The binder covered a patch of the ATP synthase epsilon chain from Mycoplasmopsis bovigenitalium made mostly of beta strands. Methionine, leucine, isoleucine and tyrosine side chains lay across these strands, and the adjoining loops carried several aspartates. The design was an 82-residue minibinder that met this surface with its second and third helices.

Target sequence: MNKLHLTISTPDGIFLEEYINSISVKTIDSGAITFLYGHGAFMGSLAIDKLTINNPGDDNYRVCVIGGGLIYTDGYELKIITNDITLKESINIDETQSRRNKILDQLKFASKKDAISLENQLRKIILKINIYNEK

Starting binder sequence: MKERLNRQLKLDRKAWREKLKSSKDEEQEDGVDSGFDAMEDIIEAVDEDDPKAGEWLERTTKEFIEGVERFYKKRKEEKKNQ

This is the structural model for those sequences.
């Protein structure tokens, strides 16, 4: 059985290191891509988006929210470098909604420069809420 | 440390771009530039005051640069096999 070796590395340590069937991400330059064993070499950057490991019904099916990052693969090993990734099961909905409300308040008085950063944070928060509410 | 890593990354990016020019318009490797952009963003976002994060940045930046070299070699190998 041919599986892709995935490593997701964060400043707090290895977030995940395992052999997987597939990983689906949104890249900045190439849009949504699903990587499987034997995919051609790829390097790029990741958008704020849902990150999915394997398929629904698989034992190691995982859904994450990633806040950006670096991805590269030779088709057999795949590495993701990020400082912002959260498992669906780790989402604290009360804290997430509190942060949503704080960001919305901050946007009321934000300069144009600050608003861009706050809007990116808000997009990530909304994504977490949507993922938390998925059945 | 961020200043040193950023300077190192800029020098490596410049060296990569010069290497690409000397291969005469073979192909632009947009993914490599995107990777450098992502690595710059990661360096900027990390809390410099956390020693564990500092060690990670040092190691990760080195691994990324080595990864660029491996990626370039692999892409050349793939083109030869087309």
């Amino acid at each position: 059985m041919n599986k892709l070796h995935l490593t997701i590395s964060t400043p707090d340590g290895i977030f995940l290191e395992e052999y997987i069937n597939s990983i689906s991400v949104k890249t900045i330059d190439s849009g949504a891509i699903t990587f499987l064993y034997g995919h051609g070499a790829f390097m790029g950057s990741l958008a704020i988006d849902k990150l999915t490991i394997n398929n629904p019904g698989d034992d190691n099916y995982r859904v994450c929210v990633i806040g950006g990052g670096l991805i590269y693969t030779d088709g057999y090993e795949l590495k993701i470098i990020t400082n912002d990734i959260t498992l669906k099961e780790s989402i604290n909905i009360d804290e997430t909604q509190s942060r949503r409300n704080k960001i919305l308040d901050q946007l009321k008085f934000a300069s144009k420069k600050d608003a861009i950063s706050l809007e990116n944070q808000l997009r990530k928060i909304i994504l977490k809420i949507n993922i938390y509410n998925e059945k | 440390m961020k200043e040193r890593l950023n300077r190192q990354l800029k020098l490596d990016r410049k060296a990569w771009r010069e290497k690409l020019k000397s291969s005469k318009d073979e192909e632009q490797e947009d993914g490599v530039d995107s990777g450098f952009d992502a690595m710059e963003d990661i360096i900027e976002a990390v809390d410099e005051d956390d020693p564990k994060a500092g060690e990670w940045l040092e190691r990760t930046t080195k691994e990324f640069i080595e990864g660029v070299e491996r990626f370039y070699k692999k892409r050349k190998e793939e083109k030869k096999n087309q």

All structures and outcomes here were computed by a structure prediction model, not measured, so real binding may differ. Each variant made one replacement in the working design, the best binder up to that point.

## Val68Gly

Val68, on the binder's third helix, rested against the target's Met43. Replacing it with glycine made the design rank worse. Gly68 hardly reached the methionine, and new contacts elsewhere, including binder Met39 against target Leu70, did not compensate. Glycine probably cost both hydrophobic packing and some helix stability.

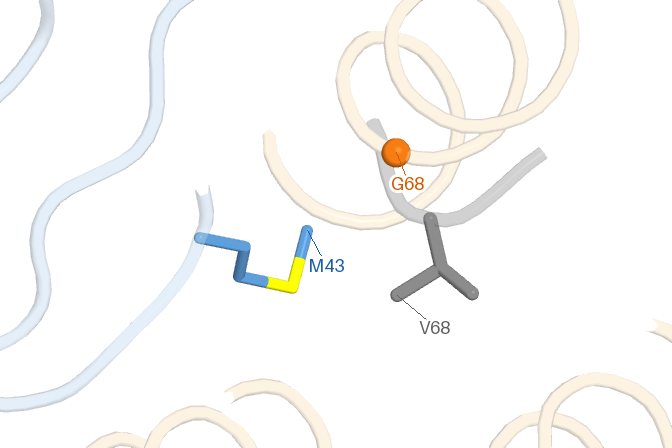
Val68Gly beside target Met43, with the old side chain in gray, the new residue in orange and the target in blue. These views use one predicted model apiece and draw its polar contacts as dashes; the text goes by what most predictions agree on, which may be fewer bonds.

## Glu63Ser

The binder's Glu63, also on the third helix, only grazed the target's Tyr72 and Lys79. Serine in its place was predicted to weaken binding, even though it formed a hydrogen bond to Tyr72. Glutamate may have offered a useful attraction to the positively charged lysine, and it generally suits a helix better than serine does.

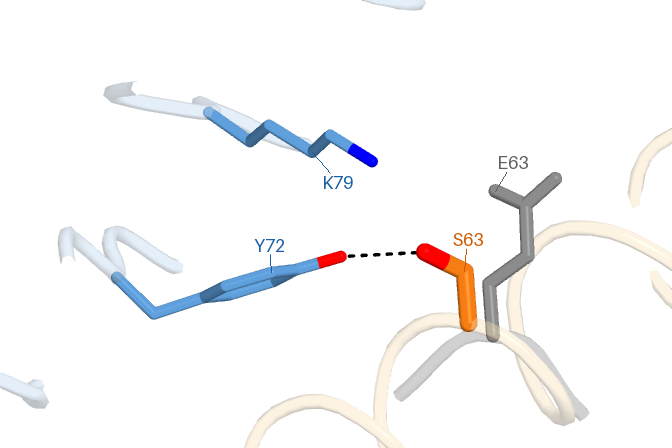
Glu63Ser with the target's Tyr72 and Lys79.

## Phe64Trp

This variant enlarged the binder's Phe64, which sat against target Met43 and Leu70, to tryptophan. It ranked worse. The larger ring kept those partners and reached Tyr72, but binder Ala38 lost touch with target Ser45, and binder Glu78 lost its hydrogen bond to target Ala41. The extra bulk seemed to shift how the helices sat.

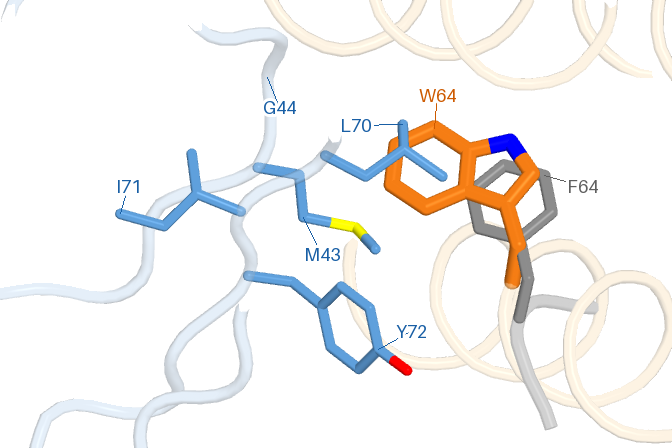
Phe64Trp among target residues including Met43, Leu70 and Tyr72.

## Val32Gln

On the binder's second helix, Val32 leaned on the target's Met43. A glutamine here was expected to hurt a great deal. It still touched Met43, so the contacts did not explain the size of the drop. One possibility was that a polar amide fitted poorly into hydrophobic surroundings.

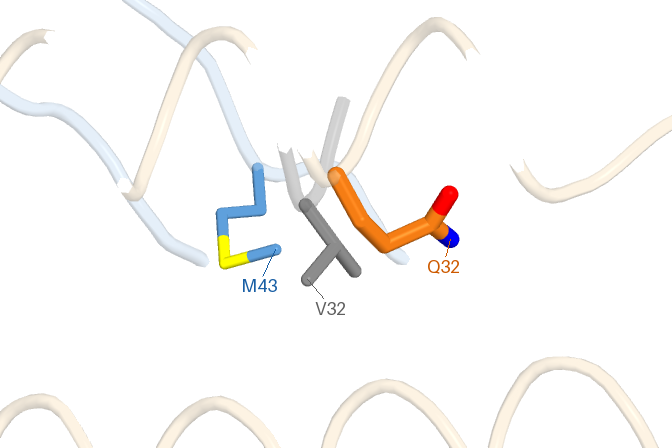
Val32Gln next to the target's Met43.

## Glu78Lys

Near the end of the third helix, the binder's Glu78 made a hydrogen bond to the backbone of Ala41, in a target loop. Reversing its charge with lysine gave a design that ranked worse. Lys78 found no lasting partner, and binder Arg75 also came away from Ala41. A carboxylate can accept a hydrogen bond from a backbone amide, which lysine's side chain cannot, and that likely mattered.

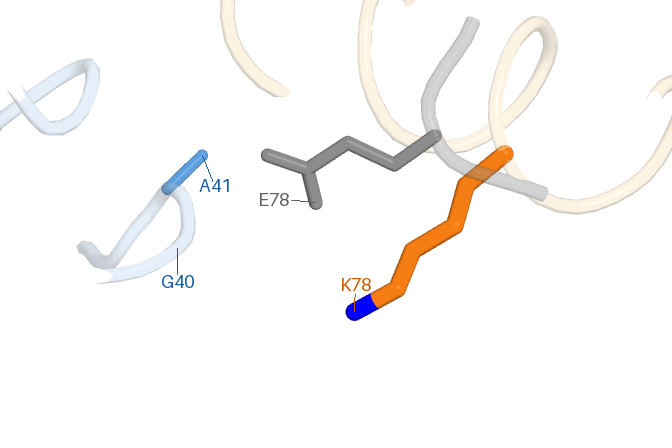
Glu78Lys by the target's Gly40 and Ala41.

## Glu78Val

The same binder glutamate, with its bond to the backbone of target Ala41, was next exchanged for a small, nonpolar valine. The replacement was predicted to weaken binding. Val78 made no stable contact with the target, and binder Lys74 and Arg75 both lost their hold on Ala41. As with lysine, the missing hydrogen bond may have loosened this end of the helix.

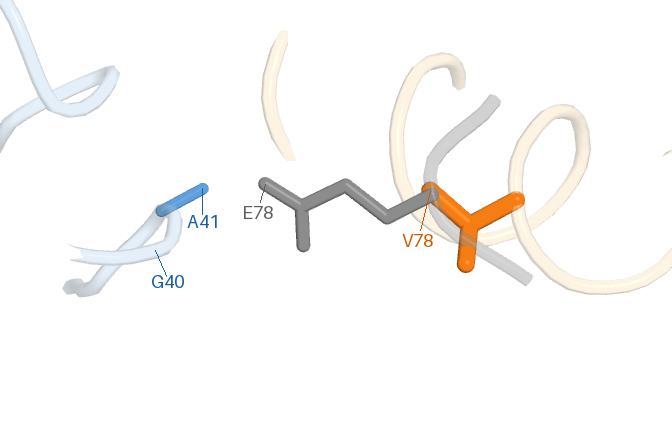
Glu78Val with target Gly40 and Ala41.

## Ile42Asp

Aspartate replaced the binder's Ile42, a second-helix residue nestled against target Ile81. The variant ranked far worse, and the model could no longer place the binder on the target with confidence. There were therefore no reliable new contacts to read. The likely trouble was the cost of burying a charge against a hydrophobic surface.

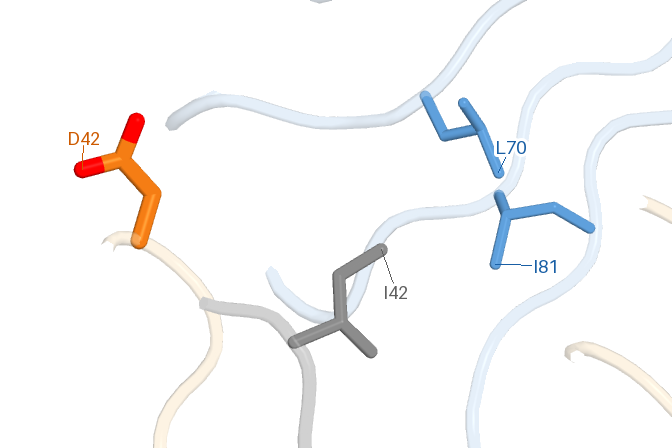
Ile42Asp near target Leu70 and Ile81, with the variant laid onto the earlier design's pose.

## Gly31Ala

Gly31, in the binder's second helix, made only glancing contact with the target's Met43 and Gly44. With alanine there, the design ranked better. The added methyl group settled against Met43, while binder Lys74 gained contact with target Asp74 and binder Arg75 left target Ala41. Alanine probably filled a small gap and steadied the helix as well. Gly31Ala became part of the working design.

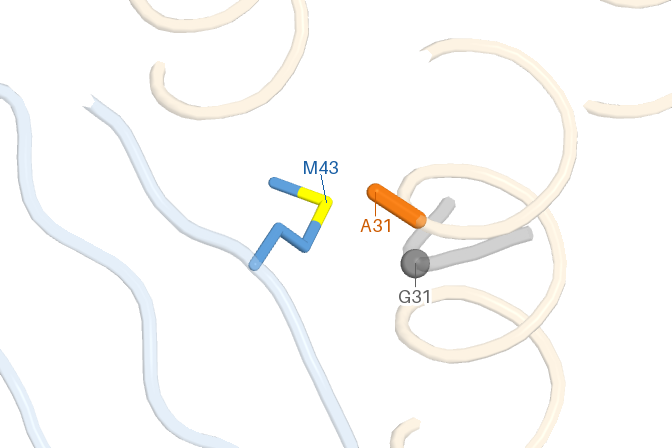
Gly31Ala alongside the target's Met43.

## Ala38Ser

Further along that helix, the binder's Ala38 lay against target Ser45 and Leu70. Adding a hydroxyl by changing it to serine was expected to hurt. Ser38 kept the Leu70 contact and hydrogen bonded to Ser45, but nearby binder Ser34 lost its bond to target Asp29 while bonding further with Ser45. The new bonds may not have repaid the cost of taking a hydroxyl out of water beside a leucine.

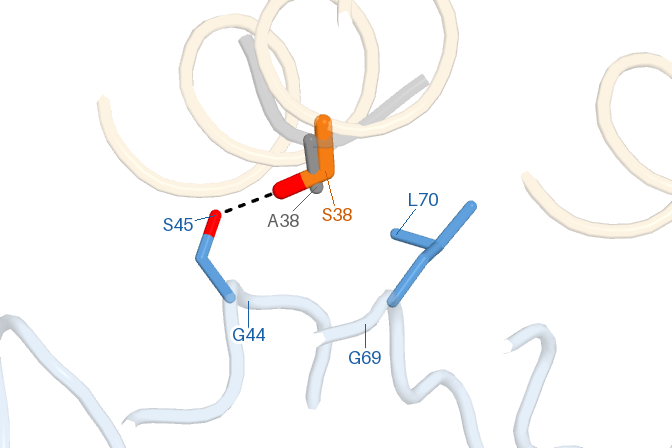
Ala38Ser facing target Gly44, Ser45, Gly69 and Leu70.

## Gly67Ala

In the third helix, the binder's Gly67 scarcely reached the target's Met43 and Tyr72. Its replacement by alanine was predicted to strengthen binding. Ala67 packed against Tyr72, although binder Lys74 gave up its contact with target Asp74. A nonpolar contact with the ring and a stiffer helix were both plausible reasons. The working design now carried Gly31Ala/Gly67Ala.

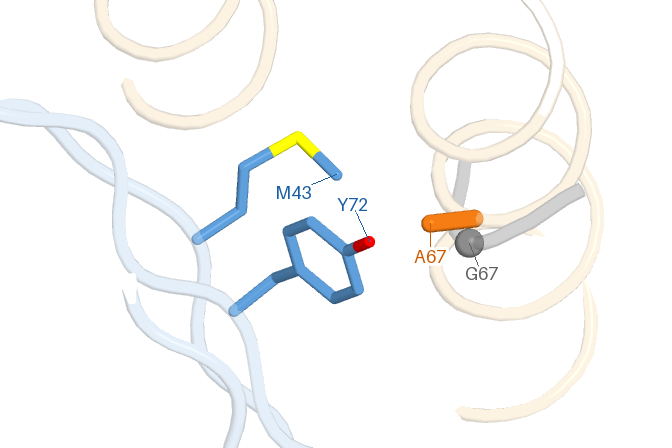
Gly67Ala with the target's Met43 and Tyr72.

## Ala45Thr

The binder's Ala45, at the end of the second helix, just brushed Asn83 in a target loop. A threonine variant ranked about the same and was not kept. Thr45 did form a hydrogen bond to Asn83, but at the edge of the site this may simply have replaced bonds to water.

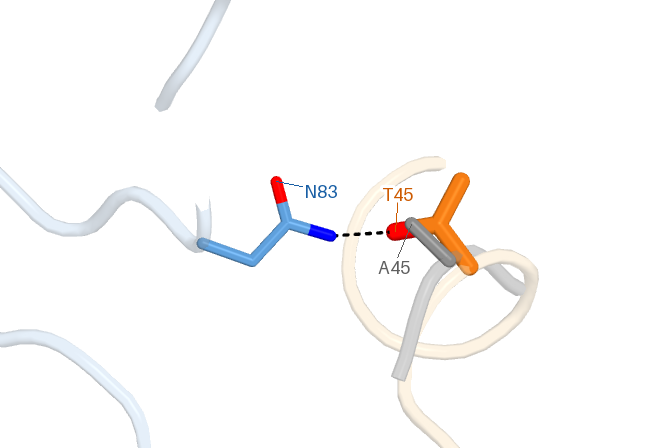
Ala45Thr beside target Asn83.

## Val46Leu

In the binder loop that followed, Val46 was barely within reach of target Pro11 and Asn83. Lengthening it to leucine was expected neither to help nor to hurt, so valine stayed. Leu46 reached Pro11, and binder Asp50 no longer sat close to the like-charged target Asp12. Both changes looked favorable, so the contacts did not account for the flat result.

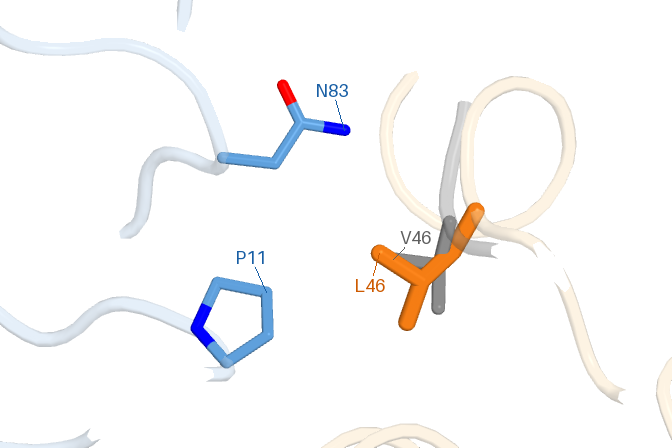
Val46Leu near the target's Pro11 and Asn83.

## Phe71Pro

The ring of binder Phe71, on the third helix, spread across target Ala41, Phe42 and Met43. Proline at this position was predicted to weaken binding greatly. It had no consistent contact with the target, and binder Ala31, Lys74 and Glu78 lost contacts too. Besides removing a broad hydrophobic surface, proline probably distorted the helix, since it lacks the amide hydrogen that helical bonding needs.

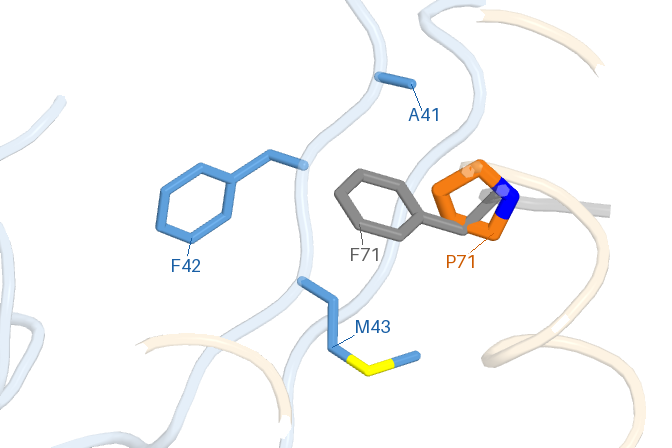
Phe71Pro with target Ala41, Phe42 and Met43.

## Trp56Leu

Early in the third helix, the binder's Trp56 lay against target Ser9, Thr10, Pro11 and Ile81, with hydrogen bonds to Ser9 and the backbone of Thr10. The leucine variant ranked far worse. Of those partners Leu56 kept only Pro11, and the distant binder residues Ala31 and Glu78 also lost packing. Tryptophan appeared to act as an anchor, with a wide ring and a hydrogen bond donor that leucine could not supply.

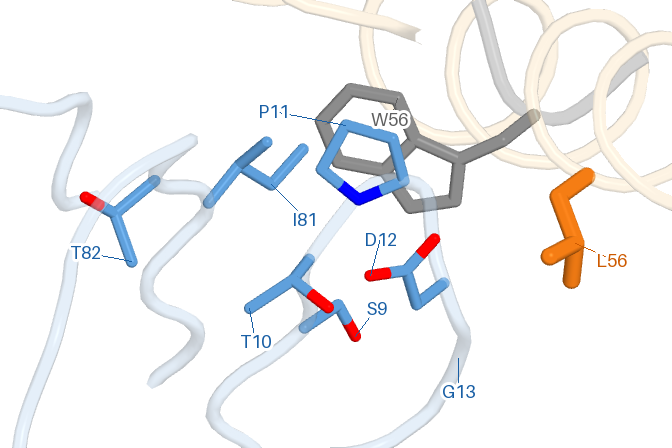
Trp56Leu among target residues including Ser9, Thr10, Pro11 and Ile81.

## Phe71Tyr

Tyrosine next took the place of binder Phe71, the ring covering target Ala41, Phe42 and Met43. Predicted binding was essentially unchanged, and the working design kept phenylalanine. Tyr71 touched the same residues, suggesting that the aromatic ring did the work and the hydroxyl was merely tolerated.

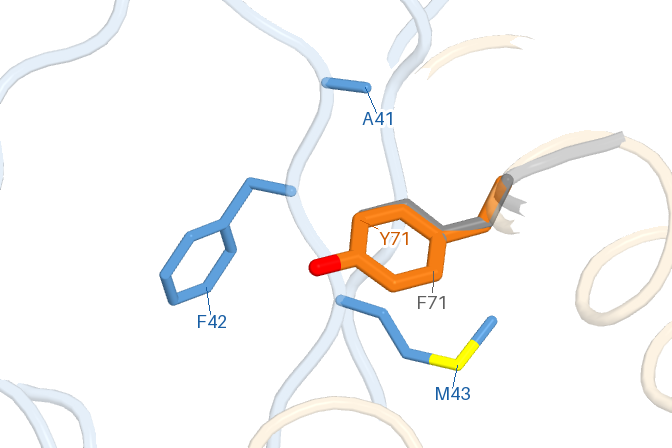
Phe71Tyr against the target's Ala41, Phe42 and Met43.

## Ala67Ile

The binder's Ala67, in contact with target Tyr72, was enlarged to isoleucine. The variant ranked about level with the working design, and alanine remained. Ile67 still met Tyr72. Among other shifts, binder Glu63 gained packing against target Lys79, while binder Phe64 lost target Met43. There seemed to be room for a larger side chain, but a methyl group may already have provided most of the benefit.

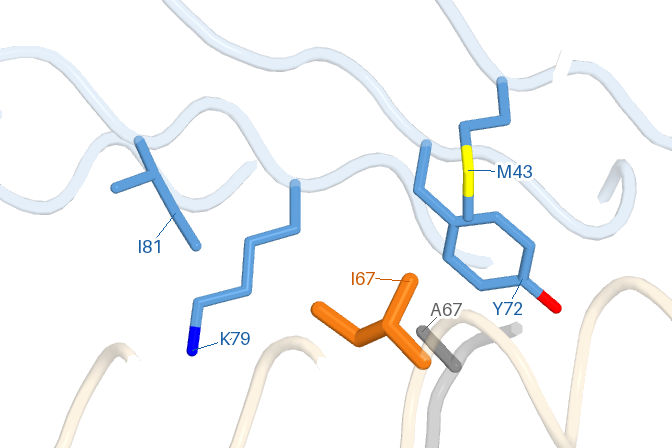
Ala67Ile with target Met43, Tyr72, Lys79 and Ile81.

## Ser34Leu

On the second helix, the binder's Ser34 touched target Gly44 and hydrogen bonded to Asp29 and the backbone of Ser45. Leucine there was expected to make little difference and was not carried forward. It gave up the hydrogen bonds but lay against target Ile28, Asp29, Gly44 and Ser45. The broader packing apparently balanced the polar contacts it replaced.

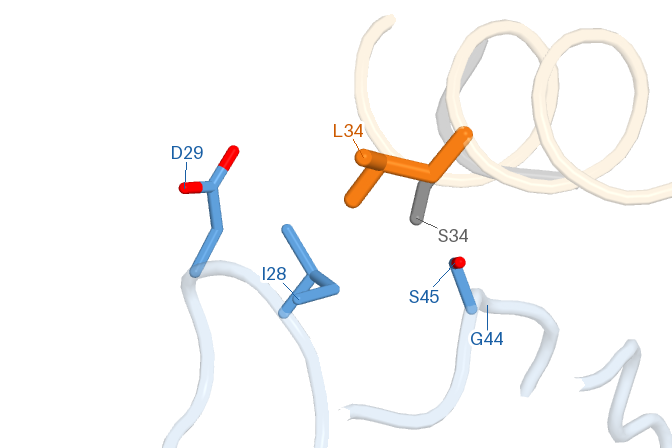
Ser34Leu amid the target's Ile28, Asp29, Gly44 and Ser45.

## Ser34Asp

The same binder serine, with its contacts to target Asp29, Gly44 and Ser45, was then changed to aspartate. This design ranked far worse. The binder adopted a different pose, in which Asp34 had no persistent contact with the target. Repulsion from Asp29 was the likely cause, since the position had accepted both a small polar residue and a larger nonpolar one.

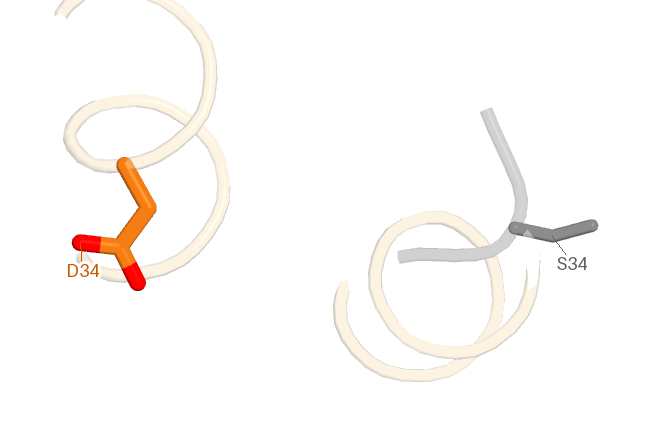
Ser34Asp with the old binder laid onto the new pose and no target residue near enough to draw.

## The final design

The best design overall was Gly31Ala/Gly67Ala, which ranked far better than the starting binder and had a confidently predicted interface.

Final binder sequence: MKERLNRQLKLDRKAWREKLKSSKDEEQEDAVDSGFDAMEDIIEAVDEDDPKAGEWLERTTKEFIEAVERFYKKRKEEKKNQ

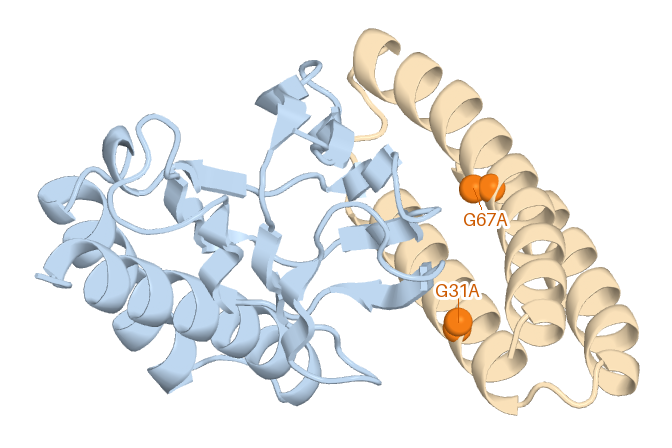
The whole final complex, with the target in pale blue, the binder in pale orange and the side chains from Gly31Ala/Gly67Ala as orange spheres.

## What this target wanted

The predictions favored a closely fitted hydrophobic face with an aromatic anchor toward each end. At one end, binder Trp56 covered target Ser9 to Pro11 and Ile81. At the other, phenylalanine or tyrosine at binder position 71 covered target Ala41 to Met43. Between them, binder Ala38, Ile42, Phe64 and Val68 supplied nonpolar packing around target Met43, Leu70 and Ile81, and valine was much preferred to glutamine at binder position 32. The gains came from turning helical glycines into alanines at binder positions 31 and 67, opposite target Met43 and Tyr72.

Around this core, the predictions favored glutamate at binder position 78, bonded to the backbone of target Ala41, and at position 63, which formed a salt bridge with target Lys79 in the final model. Binder position 34 did best with an uncharged residue, either serine or leucine.

The changes to avoid, by these predictions, were a negative charge facing target Asp29 or Ile81, polar groups in the hydrophobic face, glycine or proline at helical contact positions, a smaller residue in place of binder Trp56, and tryptophan in place of binder Phe64. An extra hydrogen bond or a larger side chain was not enough on its own to improve predicted binding.